The target was the ribonuclease VapC from the Terrabacteria group.

Target sequence: MIAVLTDTSVLLKWFHLEGEDEVPAARAMLRAHRAEQVDVKILDLSMYELGNILLRKLGWTARDVADQLDDVHILCGSPLALVDVWRREAADLAEQHGLSFYDAAFAAAARGLGVSLVSADRQLLAAGLAESVTGYLERMRLS

Starting nanobody, numbered sequentially along the chain: DVQLQASGGGSVQAGGSLRLSCVASQNPFIDKISGWYRQVPGSQRERVALIFVEVTWIAGSVEGRFTISRDNAKNSIYLQMNNLKPEDSAVYYCRALFLLQYWGQGTQVTVSS

This is the structural model for those sequences.
């Protein structure tokens, strides 16, 4: 079973929290994960970014945020922690490609895991560090 | 504003079955994490089952006995509870997550030996 890393932009598509584009594709990827056709990995960093969006942008209570993050953990699997080697590489990638440190952390983790990064983030896609959700599904014949 | 109406509770003997229903007044369940929780007075609510799109999860304590499903045409989710045990006695709440978290009133399930 092939593994793949997604970033926070894909999580936002799963829950329809940002735009209409690629929502069905992102959800097809989650279904494939639950059907054990692909092993979708997420970083713990995405849980913090989602939590911040729910709390700060959507105004959710602390209990509601915690409940949602628990539900994501249950449905999408346990997130991976960044390791020291990935953090150092993230700084290098961020400087090299003009990325935020957070975007670079996803790319560094994918490289460290030896897997593709799937993202809806334009900067990661333009840097050639990620595949789009639709492109990944087509390449893997999962749609 | 979303209203959740849970129903289907009642008293049943151990080994029996019940089916809980939760209907939403508006906004379908299809795009949101939804599910069932249960609570015994004085305890924290316990997650029983979740559904999101076509992805489901069932708590280990009820796996093989409970099943969650959704009917989009009826704006409803269901919890089928088979082989009920006295420890399943609780108030069962449905939950839906739209842009805010919504809870139903709860429906009492009582399982006697």
């Amino acid at each position: 079973m092939i593994a793949v890393l997604t970033d926070t932009s894909v999580l936002l598509k799963w829950f329809h929290l940002e735009g209409e584009d690629e929502v069905p594709a992102a959800r097809a990827m989650l279904r494939a994960h639950r059907a054990e056709q692909v092993d979708v990995k997420i970083l713990d960093l995405s849980m913090y970014e989602l939590g911040n969006i729910l709390l700060r942008k959507l105004g959710w209570t602390a209990r509601d945020v915690a409940d949602q993050l628990d539900d994501v953990h249950i449905l999408c699997g346990s997130p991976l922690a960044l390791v020291d080697v990935w953090r150092r590489e993230a700084a290098d990638l961020a400087e090299q490609h003009g990325l935020s440190f957070y975007d670079a952390a996803f790319a560094a983790a994918a490289r460290g895991l030896g897997v593709s990064l799937v993202s809806a983030d334009r900067q990661l896609l333009a840097a050639g560090l990620a595949e789009s959700v639709t492109g990944y599904l087509e390449r893997m014949r999962l749609s | 504003d979303v209203q959740l109406q849970a129903s289907g509770g009642g008293s049943v003997q151990a080994g029996g079955s019940l089916r809980l229903s939760c209907v939403a007044s508006q906004n379908p369940f299809i795009d949101k994490i939804s599910g069932w929780y249960r609570q015994v007075p004085g305890s924290q609510r316990e997650r029983v089952a979740l559904i999101f799109v076509e992805v489901t999860w069932i708590a280990g304590s009820v796996e093989g006995r409970f099943t969650i499903s959704r009917d989009n045409a009826k704006n409803s989710i269901y919890l089928q509870m088979n082989n009920l045990k006295p420890e399943d006695s609780a108030v069962y709440y449905c939950r839906a997550l739209f842009l805010l978290q919504y809870w139903g009133q709860g429906t009492q399930v009582t399982v006697s030996s």

All structures here were predicted, and all changes in binding were computed from them rather than measured.

The first variant, L50Q/V55W, changed two CDR2 residues: L50 had rested against the target's D71, I74 and L75, and V55 against its L30 and R34. Predicted affinity decreased. No reliable complex emerged, so neither the added polarity at 50 nor the added bulk at 55 could be singled out.

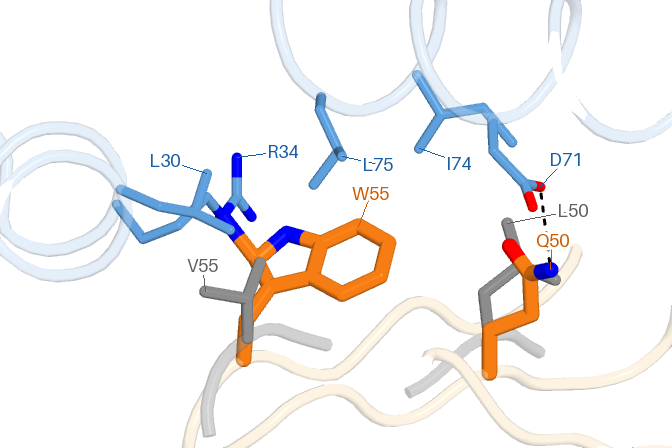
L50Q/V55W is shown with target L30, R34, D71, I74 and L75, with old side chains gray, new ones orange and target residues blue. Each close-up shows one of several predicted models, with close polar atoms joined by dashes; the description keeps to bonds found in a majority of the models.

D31F/L50V shortened the same leucine and replaced CDR1's D31, which had made a salt bridge and a backbone hydrogen bond with target R27. It scored below the parent, still the starting design. Its placement was uncertain, leaving the lost charge pair and reduced packing as untested explanations.

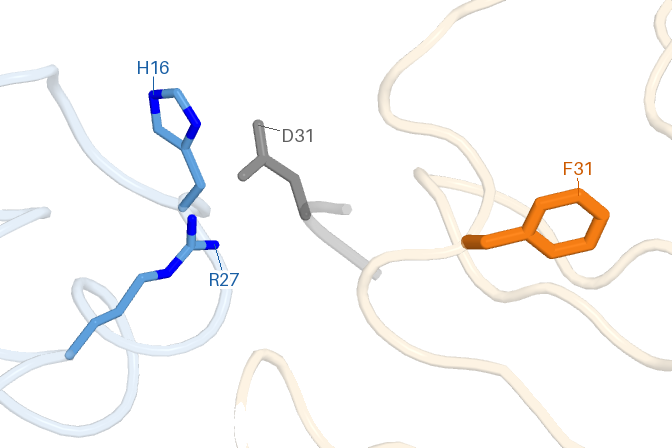
D31F is laid onto the parent's pose beside target H16 and R27.

D31E/F52W lengthened the acid facing target R27 and enlarged CDR2's F52, which had touched target W14, F15 and L30. Computed binding went down, with no dependable structure to show why. Both substitutions kept their chemical class, so size or shape may have mattered.

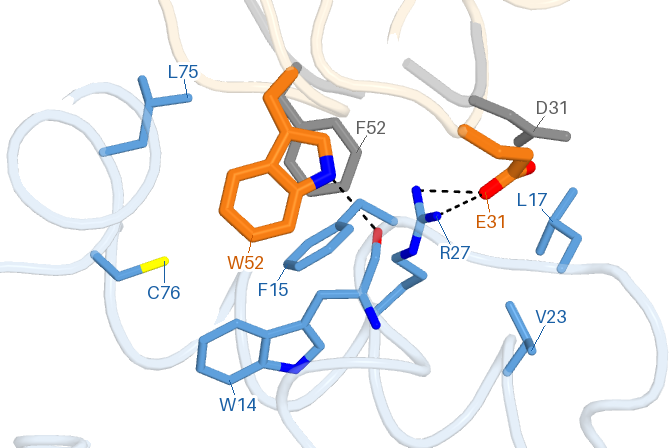
D31E/F52W is shown with target W14, F15, L17, V23, R27, L75 and C76.

L50F/E54D/L97G altered the leucine beside target D71, I74 and L75, the glutamate against target R31, and a CDR3 leucine lying on target W60 and Q68. The calculation disfavored it. Without a trustworthy pose, the loss could not be traced to any one substitution.

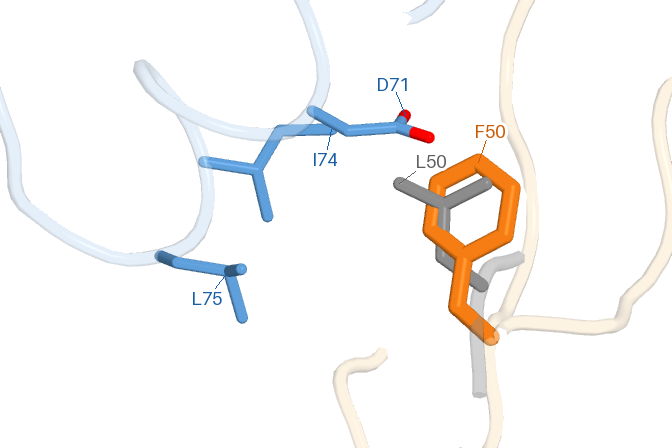
L50F is shown with target D71, I74 and L75.

D31Y/R95K changed two salt-bridging residues, D31 opposite target R27 and CDR3's R95 opposite target D71. Predicted affinity decreased, and the binding geometry was unresolved. Lysine has less reach and fewer hydrogen-bond donors than arginine, but the tyrosine could equally have been responsible.

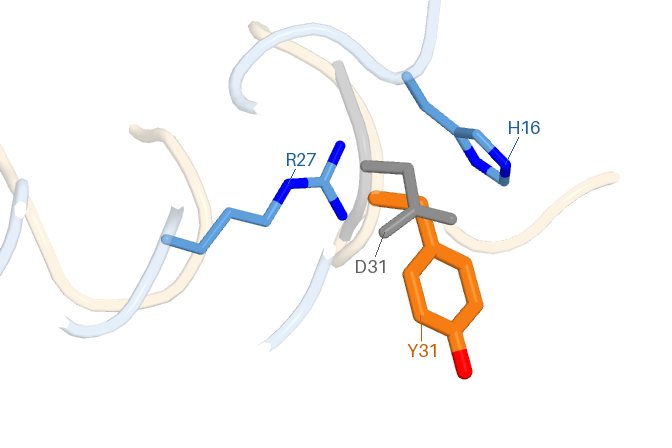
D31Y is shown with target H16 and R27.

L50A/L99A/L100W trimmed the leucine facing target D71, I74 and L75 and changed two CDR3 residues: L99 had a backbone hydrogen bond with target W60, which L100 only grazed. The variant scored below the parent and could not be placed reliably. Every variant replacing L50 had lost so far, suggesting that leucine suited the site, although it was never changed alone.

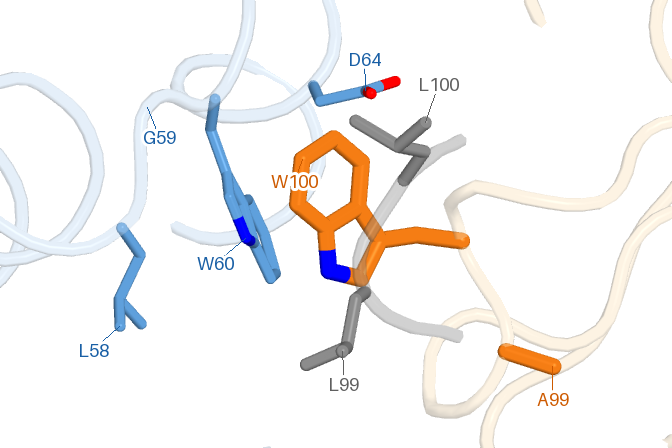
L99A/L100W is shown with target L58, G59, W60 and D64.

D31K/F52L/V55I/L99R reversed the charge facing target R27, removed the ring against target W14, F15 and L30, enlarged the valine on target L30 and R34, and put a charge beside target W60. Computed binding went up, and this became the parent. K31 lost the salt bridge but kept the backbone bond to target R27 and leaned on target H16. L52 touched target F15, while I55 spanned target L30, R31 and R34. R99 only brushed target W60, against which L100 now settled. Binder I33 lost touch with target L75, and L50 with target I74. Better-fitting aliphatic side chains in CDR2 may have helped, and the salt bridge at 31 was evidently dispensable here.

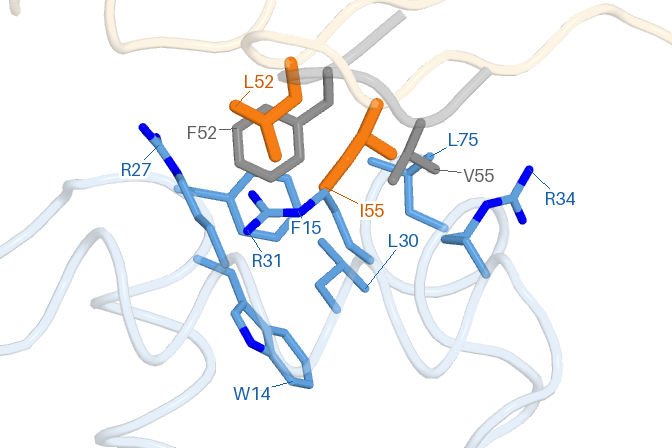
F52L/V55I is shown with target W14, F15, R27, L30, R31, R34 and L75.

I33E/W57Y replaced a CDR1 isoleucine touching target F15 and D71 and a CDR2 tryptophan covering target I74. Predicted affinity decreased sharply. There was no credible pose to inspect; reduced cover over target I74, or an acid near target D71 in this background, might have been the cause.

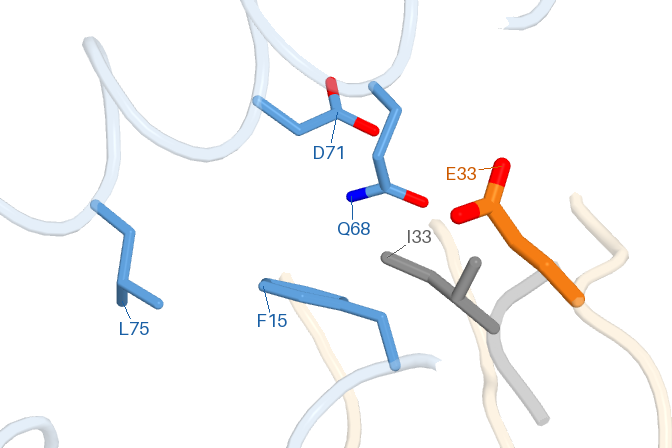
I33E is shown with target F15, Q68, D71 and L75.

In V53D/Q101V, the CDR2 valine had lain against target R27 and the CDR3 glutamine against target W60 and D64. The calculation favored the pair, and both were kept. D53 formed a salt bridge with target R27, and V101 retained the glutamine's partners, though L100 eased away from target W60. The new charge pair was a plausible source of the gain, but it was not tested separately.

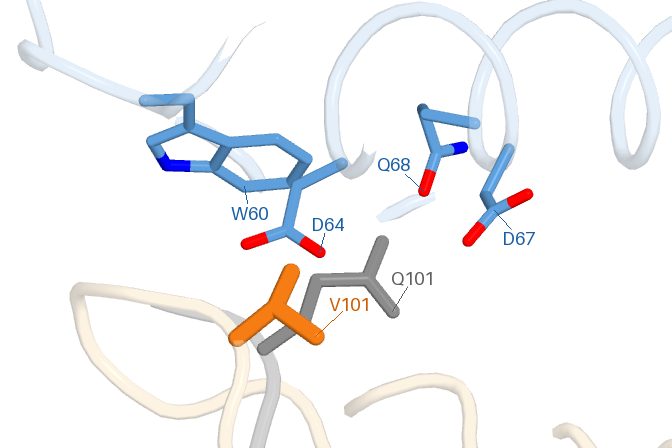
Q101V is shown with target W60, D64, D67 and Q68.

E54D/L97A shortened both the acid now paired with target R31 and the leucine resting on target W60. Computed binding went up by a large margin, giving a new parent. Both smaller residues kept their partners. Elsewhere, binder K31 and D53 gained salt bridges with target E20 and R31, respectively, and K32 met target H16. Less bulk may have let the loops settle more favorably. E54D had also appeared in a losing variant, so its companions there mattered, or the background did.

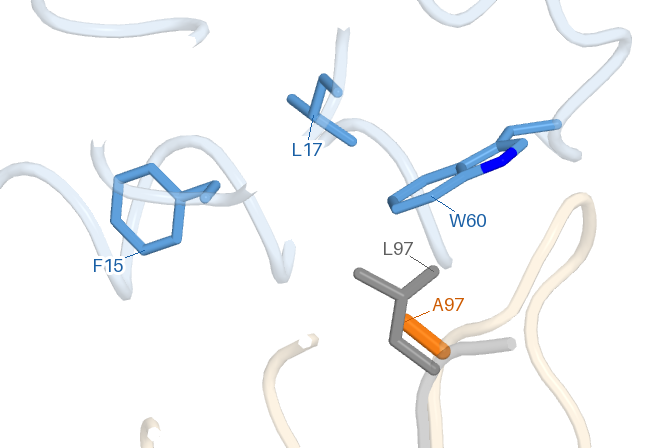
L97A is shown with target F15, L17 and W60.

K32Y/I33E/L100R replaced the lysine on target H16, the isoleucine on target F15 and D71, and a leucine skimming target L58, G59 and W60. It scored above the parent and was carried forward. E33 kept the isoleucine's contacts and added a hydrogen bond to target Q68, which perhaps offset its closeness to the acidic target D71. Y32 had no steady partner, R100 scarcely reached target W60, and K31 lost its bridge to target E20. The earlier drop with I33E therefore probably reflected W57Y or the different surrounding sequence.

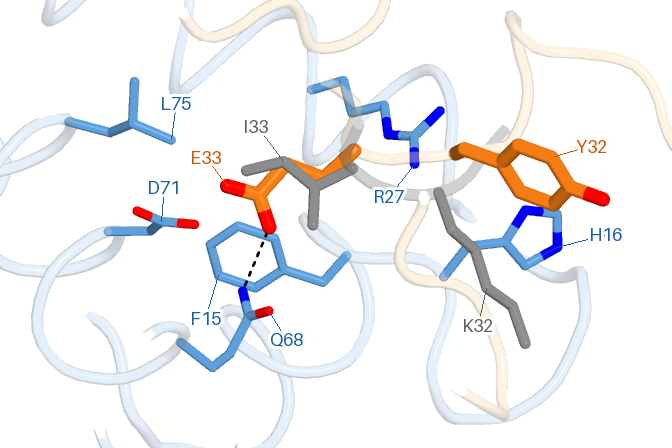
K32Y/I33E is shown with target F15, H16, R27, Q68, D71 and L75.

E33W/R99N/R100A exchanged that glutamate, against target F15, Q68 and D71, and two arginines near target W60, of which R99 made a backbone hydrogen bond. It was predicted to destabilize the complex substantially. W33 spread over target W14, F15, Q68, D71 and L75, hydrogen-bonding to that aspartate, and N99 kept the backbone bond, but binder L52 lost contact with target F15. The indole may have crowded its neighbor, or losing two positive charges may have hurt. Broader contact at one position had not meant better computed binding.

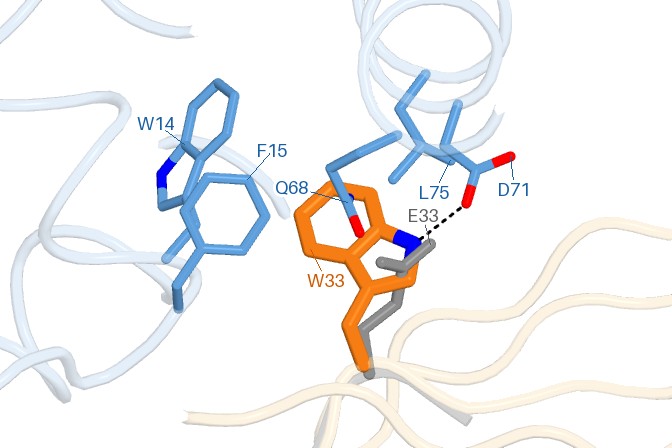
E33W is shown with target W14, F15, Q68, D71 and L75.

A97Y/R100Y put rings at two CDR3 positions with only glancing contacts, A97 with target W60 and Q68, and R100 with target W60. Predicted affinity decreased. Y97 lay against target L17 and W60, while Y100 just reached target L58. These contacts did not explain the loss, though it was consistent with a preference for alanine over bulk at 97.

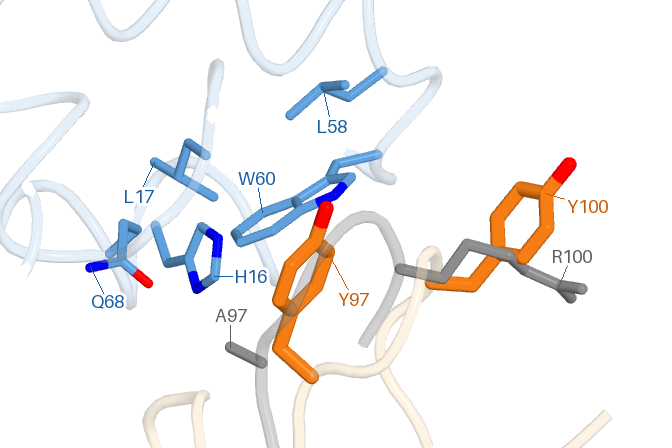
A97Y/R100Y is shown with target H16, L17, L58, W60 and Q68.

In I30L/L50Y/F98L/R99K, I30 and R99 had made backbone hydrogen bonds with target R27 and W60, L50 had touched target D71 and I74, and F98 had rested on target H16. The calculation strongly disfavored the variant. L30, L98 and K99 of the binder preserved their predecessors' contacts, whereas Y50 traded target I74 for L75. In the framework, Y37 came against target D67 and R47 lost its salt bridge to it. The larger residue at 50 may have disturbed this region, although the other substitutions could not be cleared.

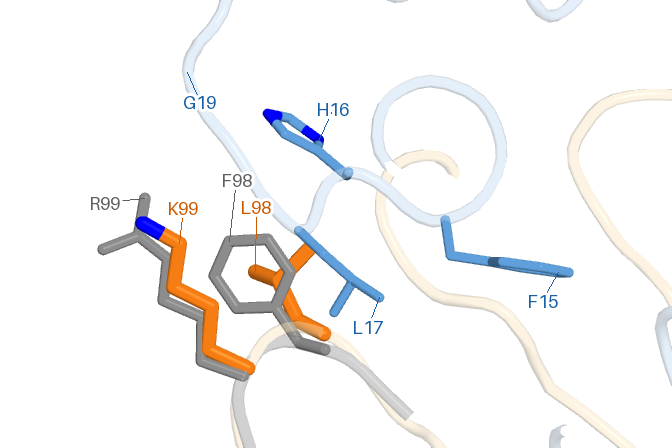
F98L/R99K is shown with target F15, H16, L17 and G19.

K31Y/V101I changed the lysine contacting target H16 and R27 and the valine against target W60 and D64. Computed binding went down. Y31 kept the backbone bond to target R27 but left target H16, while I101 held the valine's partners. Loss of the lysine's contact or charge was a possible cause, in keeping with earlier losses for variants carrying a ring at 31.

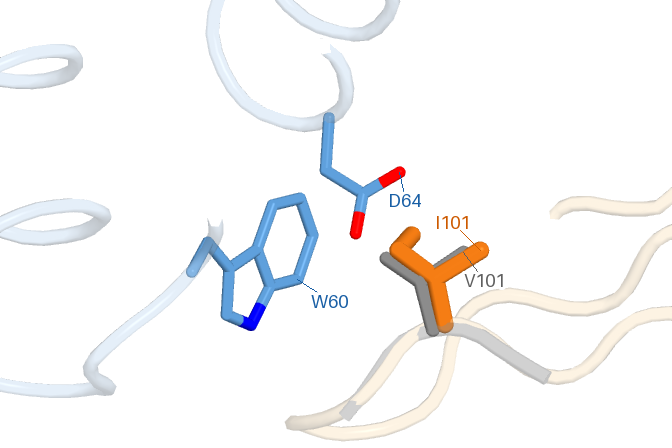
V101I is shown with target W60 and D64.

The best design was the parent established by K32Y/I33E/L100R. It carried D31K/K32Y/I33E/F52L/V53D/E54D/V55I/L97A/L99R/L100R/Q101V, scored far above the starting nanobody and had a confidently predicted interface.

Final sequence: DVQLQASGGGSVQAGGSLRLSCVASQNPFIKYESGWYRQVPGSQRERVALILDDITWIAGSVEGRFTISRDNAKNSIYLQMNNLKPEDSAVYYCRAAFRRVYWGQGTQVTVSS

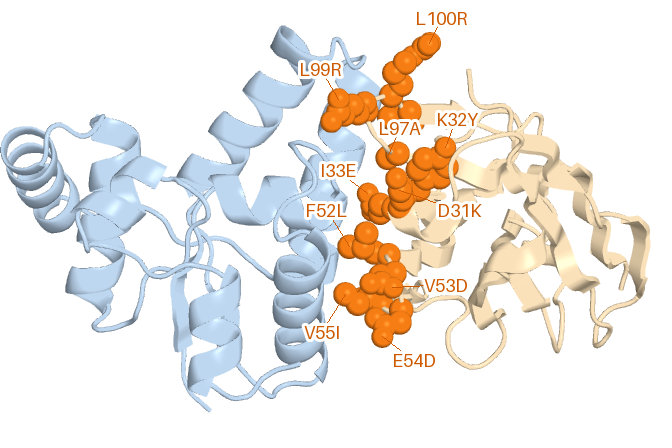
The final complex is shown with the target pale blue, the binder pale orange and side chains differing from the start as orange spheres.

Overall, the predictions favored a binder that complemented two oppositely charged regions of VapC. At target R27, R31 and R34, they favored backbone hydrogen bonds from binder positions 30, 31 and 56, isoleucine at 55, and short acids at 53 and 54, although only D54 kept a salt bridge in the final model. At target D67 and D71, the interface relied on arginine at 47, joined at D71 by arginine at 95. Glutamate at 33 was accommodated nearby, where it bonded to target Q68.

Around these charges, the favored packing came from leucine at 50 and tryptophan at 57 on target I74, leucine at 52 on target F15 and R27, and lysine at 31 and phenylalanine at 98 on target H16. Target W60 was best met by a backbone bond from 99, valine at 101 and a small alanine at 97. The calculations disfavored variants that replaced L50, W57 or R95, enlarged the ring at 52, or introduced aromatic residues at 31, 33, 55, 97 or 100. Because substitutions always came in groups, each of these positional preferences remained an inference.